# Nanobody mutations against a DsrE/DsrF family protein

The target is an intracellular sulfur oxidation DsrE/DsrF family protein from Pseudomonadota.

Target sequence: MSENAVMRVVLHAPTPDALLRARNNAANLLREAPKAQIKIVVNAQAVVAALDSPHETLDAATWLCPNTLQRANRQTRDPLQVLPHGAILELAQLQQEGWLYVRA

Starting nanobody, numbered sequentially along the chain: QVQLVESGGGMVQPGGSLRLSCAASGFTSGPYYDSWVRRAPGKGPEWVSYILNFDGNTIYADSVKGRFTISRDNAKNTLYLQMNSLKPEDTALYYCARSVQTPSGIEEYWGQGTQVTVSS

Every structure and binding outcome here comes from prediction, and none has been measured.

## F54S

What happens when serine replaces the phenylalanine at position 54 of the binder's CDR2?

Predicted affinity is far lower. F54 lies against the target's helical residues A27, L30 and T57, whereas the serine variant cannot be placed reliably on the target. A small polar side chain probably suits this largely nonpolar patch poorly. The starting design remains the baseline.

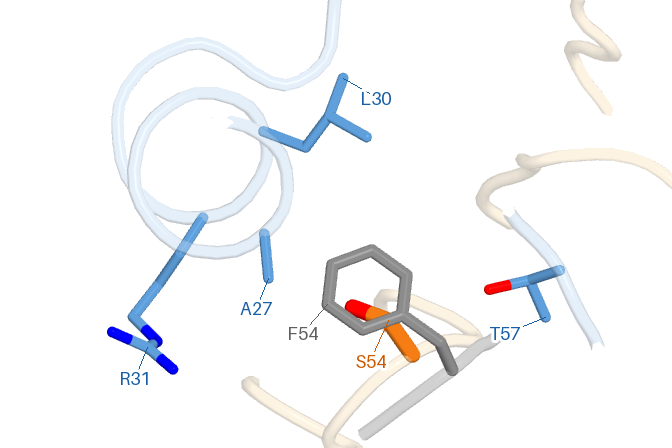
F54S beside target A27, L30, R31 and T57, with the old side chain gray, the new one orange and target residues blue. Each close-up shows one of several predicted models, with close polar atoms joined by dashes; the description keeps to bonds found in a majority of the models.

## L52Y

How does tyrosine fare in place of leucine 52 in CDR2?

It is strongly disfavored by the calculation. L52 rests against target R31, and with tyrosine no dependable binding arrangement emerges. The larger, rigid ring may not fit beside that helix, and the baseline keeps leucine.

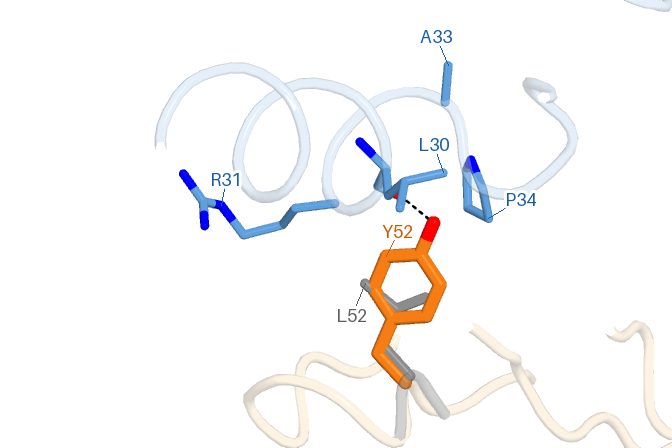
L52Y with target L30, R31, A33 and P34.

## Y50N

What comes of changing tyrosine 50 in CDR2 to asparagine?

Predicted affinity is about the same. Y50 leans on P34 in a target loop, while asparagine makes no consistent contact. That interaction seems to contribute little in this design, and Y50 stays.

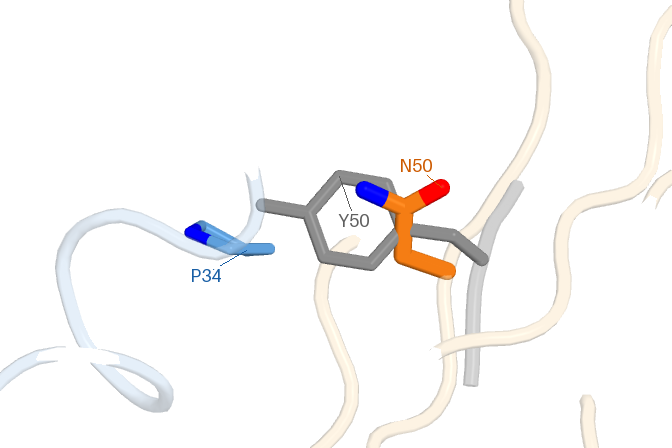
Y50N next to target P34.

## G30Y

What if glycine 30 in CDR1 becomes tyrosine?

The mutation is predicted to impair binding severely. G30 only grazes target T57 and A60, and the variant has no convincing docked structure. The ring may lack room, or the loop may need a backbone shape that glycine allows. Glycine is retained.

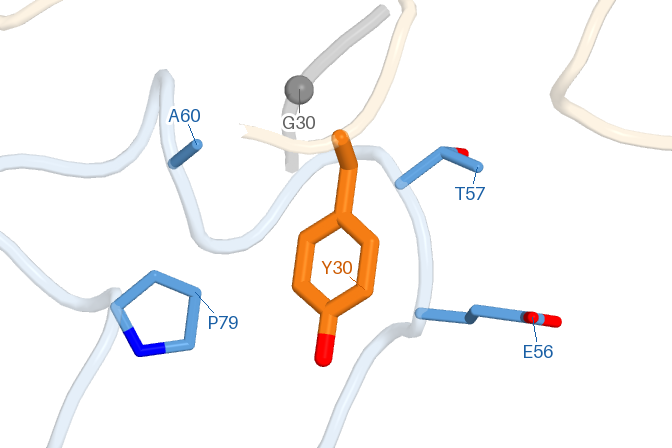
G30Y with target E56, T57, A60 and P79.

## P31I

Does it matter whether position 31 in CDR1 is proline or isoleucine?

The exchange is computed to be roughly neutral. P31 touches target T57 and A61, while isoleucine meets L30 and L58 instead. One set of nonpolar contacts appears to offset the other, and the baseline keeps proline.

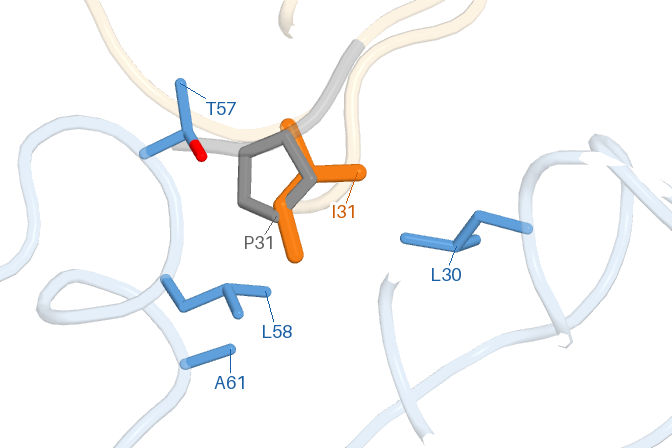
P31I among target L30, T57, L58 and A61.

## S29F+F54V

What follows from pairing phenylalanine at 29 in CDR1 with valine at 54 in CDR2?

The pair is predicted to improve binding and enters the baseline. S29 merely brushes target A60 and P79, whereas F29 settles against P79. V54 keeps the contact with target A27 but gives up L30 and T57, and binder P31 also loses T57. Unlike serine, valine keeps position 54 hydrophobic, which may be why it is tolerated. Neither mutation is tested alone, so the gain belongs to the pair.

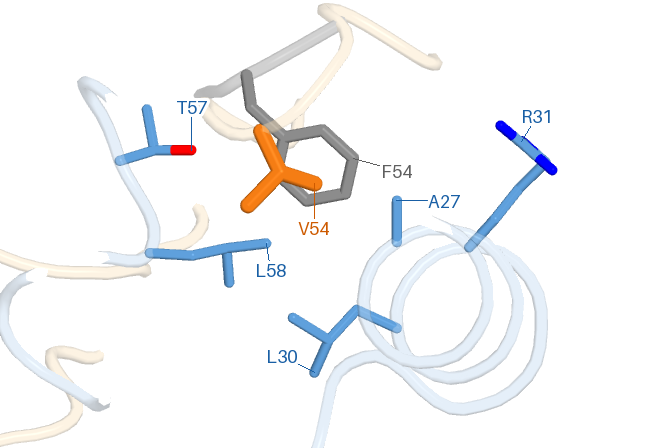
F54V with target A27, L30, R31, T57 and L58.

## Y33L+I106T

How do leucine at 33 in CDR1 and threonine at 106 in CDR3 perform together?

They are expected to reduce affinity and are not kept. Y33 lies along target loop residues P34 and K35, but leucine reaches only P34. Threonine replaces the packing of I106 against target Q37 with a hydrogen bond. Such a bond need not repay the cost of removing water from polar groups, though either mutation could be responsible.

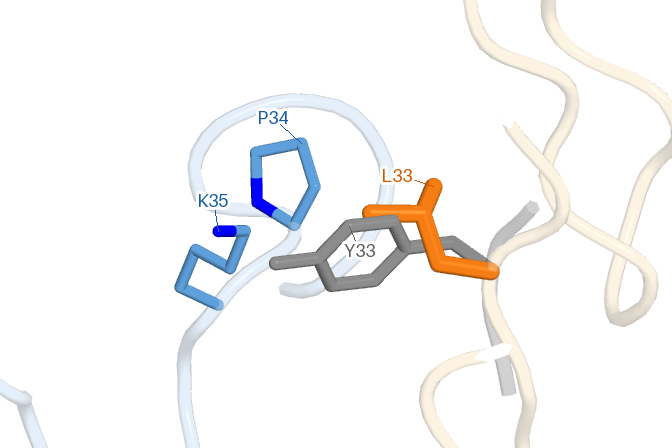
Y33L beside target P34 and K35.

## D55T+I106L

What is the effect of threonine at 55 in CDR2 combined with leucine at 106 in CDR3?

This step is computed to be unfavorable, so the baseline stands. D55 forms a salt bridge with target R31 and I106 touches target Q37, but the double mutant yields no trustworthy complex. Losing the charge pair is a plausible cause, although the leucine's effect cannot be separated from it.

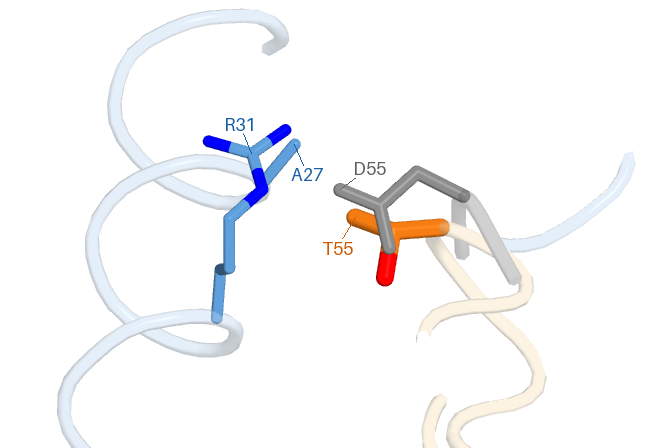
D55T with target A27 and R31.

## Q101W

How does the design respond to tryptophan in place of glutamine 101 in CDR3?

Predicted affinity is much lower. Q101 hydrogen-bonds to the backbone of target A36 and I38 and lies against Q37, where a loop runs into a strand. With tryptophan, the binder's placement becomes uncertain. The bulky ring probably cannot reproduce the bonds of an amide, which both donates and accepts. Q101 stays.

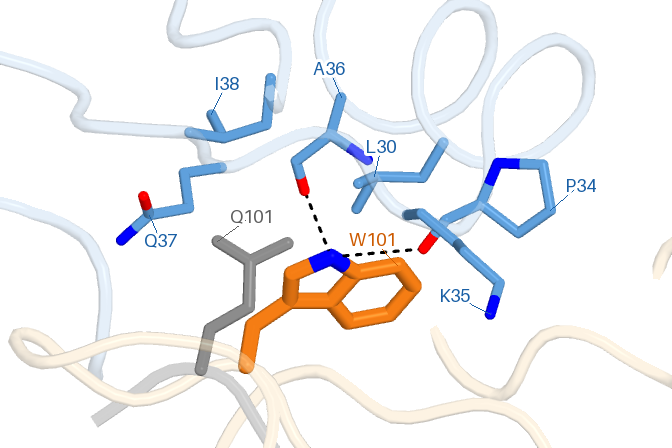
Q101W with target L30, P34, K35, A36, Q37 and I38.

## Y33V

What does valine do in place of tyrosine 33 in CDR1?

It is favored by the calculation and joins the baseline. V33 holds on to target P34 but not K35. Elsewhere, binder P31 regains target T57, Y50 hydrogen-bonds to the backbone of target R31, and binder I59 meets that arginine, while F29 leaves target P79. The smaller side chain may let the binder settle closer to R31.

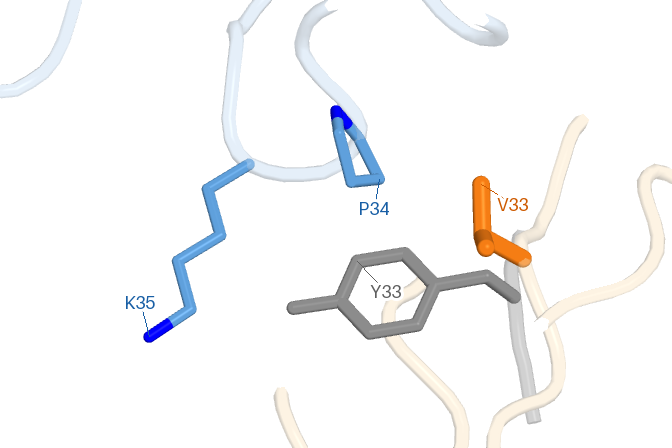
Y33V beside target P34 and K35.

## I106V

What results from shortening isoleucine 106 in CDR3 to valine?

The mutation is expected to enhance affinity and is carried forward. Both side chains sit against Q37 on a target strand, so the contacts do not explain the gain.

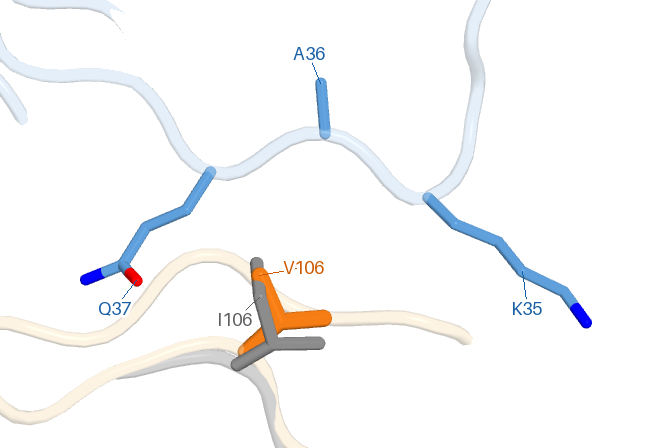
I106V with target K35, A36 and Q37.

## P31I

How does isoleucine at 31 in CDR1 compare with proline in the present baseline?

This time predicted affinity is lower, and proline stays. P31 now touches target T57, L58 and A61, while isoleucine touches L30 and L58. Binder Y50 loses its bond to the target R31 backbone, and Q101 shifts its packing from target I38 to Q37. A formerly neutral swap may now disturb interactions that the starting design lacks.

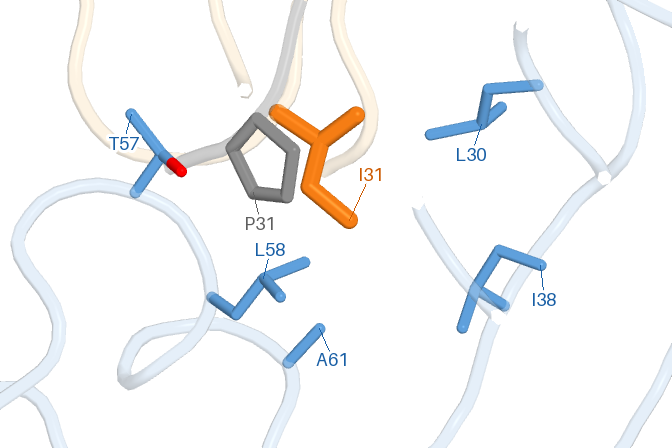
P31I among target L30, I38, T57, L58 and A61.

## Q101W

What does tryptophan at 101 in CDR3 do with V33 and V106 in place?

It is again computed to be highly unfavorable. Q101 bonds to the backbone of target A36 and I38 and now nestles against I38, while the tryptophan variant finds no well-defined fit. The nearby changes apparently leave the need for glutamine intact, and it is retained.

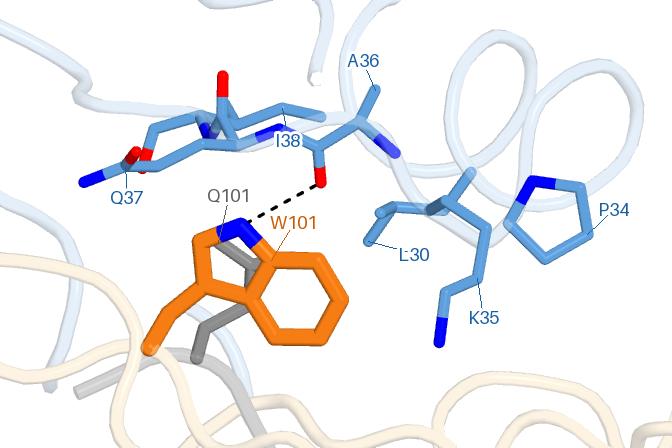
Q101W beside target L30, P34, K35, A36, Q37 and I38.

## G105N

What if asparagine takes the place of glycine 105 in CDR3?

The change is predicted to impair binding and is dropped. Either residue only skims target Q37, and binder S104 gains a backbone hydrogen bond to Q37. These contacts do not account for the loss; glycine may simply suit the loop's shape better.

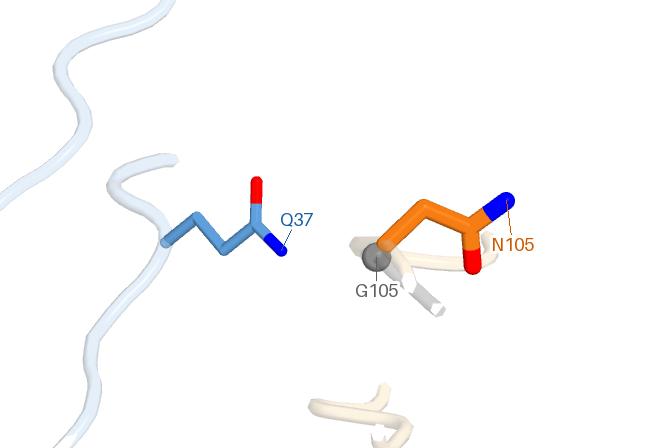
G105N next to target Q37.

## N57S

How does serine compare with asparagine at position 57 in CDR2?

Predicted affinity is higher, and S57 becomes part of the baseline. N57 rests against target R31; serine keeps that contact and adds a hydrogen bond. Its short side chain probably puts a hydroxyl at a suitable distance from the arginine.

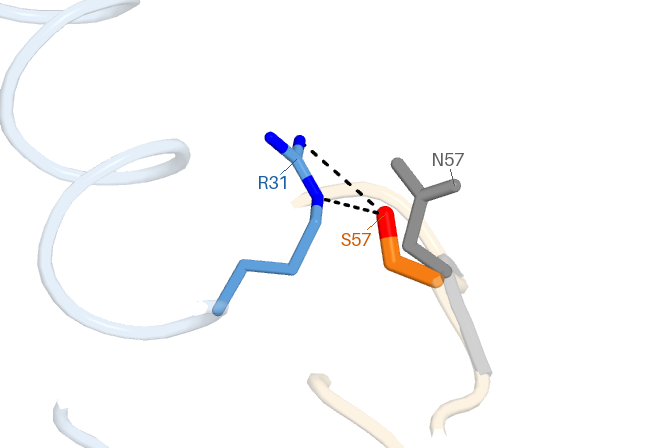
N57S next to target R31.

## L52Y

What happens with tyrosine at 52 in CDR2 now that the loop carries V54 and S57?

It is expected to reduce affinity sharply, as before. L52 now fits against both L30 and R31 of the target, and the variant gives no reliable bound structure. Two similar results suggest a site too tight for the ring, and leucine remains.

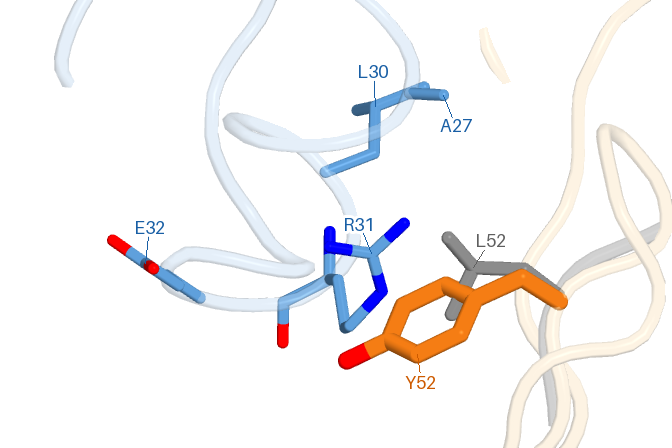
L52Y with target A27, L30, R31 and E32.

## Q101H

How does histidine fare in place of glutamine 101 in CDR3?

The calculation strongly disfavors it, and Q101 is kept. Histidine hydrogen-bonds to the backbone of target P34 and A36, where glutamine bonds to A36 and I38. Both the bond to I38 and the packing against it disappear, which suggests that reaching the strand matters more than hydrogen bonding as such.

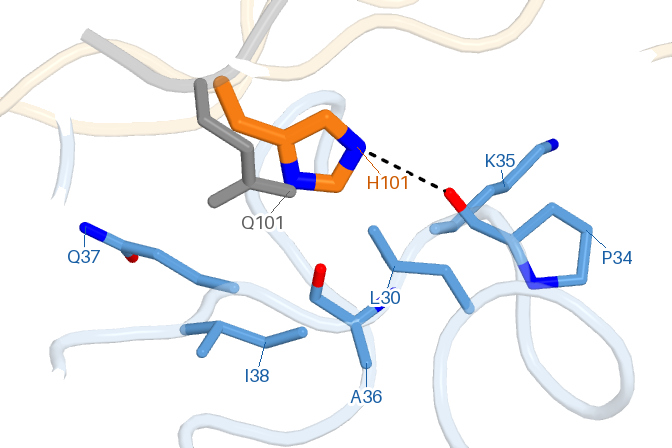
Q101H with target L30, P34, K35, A36, Q37 and I38.

## S29F+Y33V+F54V+N57S+I106V

Which design ranks highest overall?

The nanobody carrying these five mutations does, with a confidently modelled interface and far higher predicted affinity than the start.

Its sequence: QVQLVESGGGMVQPGGSLRLSCAASGFTFGPYVDSWVRRAPGKGPEWVSYILNVDGSTIYADSVKGRFTISRDNAKNTLYLQMNSLKPEDTALYYCARSVQTPSGVEEYWGQGTQVTVSS

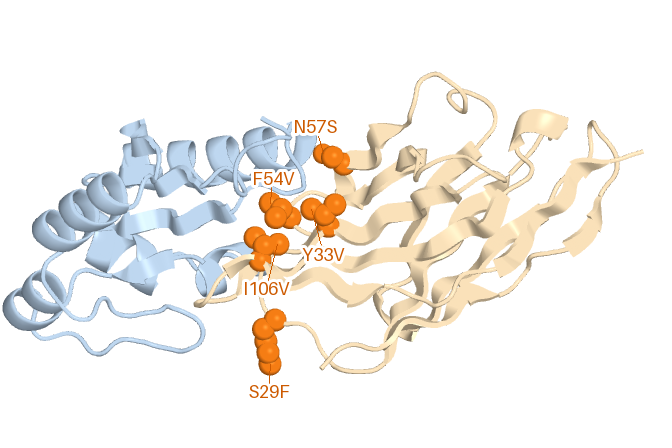
The whole final complex, with the target pale blue, the binder pale orange and side chains that differ from the start as orange spheres.

What does this target want from a binder?

The predictions favor surrounding target R31 with CDR2 side chains: an acidic D55 for the salt bridge, a small hydroxyl at 57, aliphatic L52 and I59 alongside, and Y50 bonding to its backbone. Across the target's helices, they favor proline at binder position 31 and a hydrophobic residue at 54, where valine is supported only together with F29.

Along the target's loop and strand, they favor glutamine at 101 to bond with the backbone of A36 and I38, and compact valines at 33 and 106 against P34 and Q37. In the final model, binder E108 also forms a salt bridge with target K35, P103 meets target W63 and N53 meets target T57, though no step tests these positions.

The calculations weigh most heavily against tyrosine at 30 or 52, serine at 54, and tryptophan or histidine at 101. They also disfavor asparagine for G105 and, once the later contacts are in place, isoleucine for P31. An extra hydrogen bond alone does not guarantee higher predicted affinity.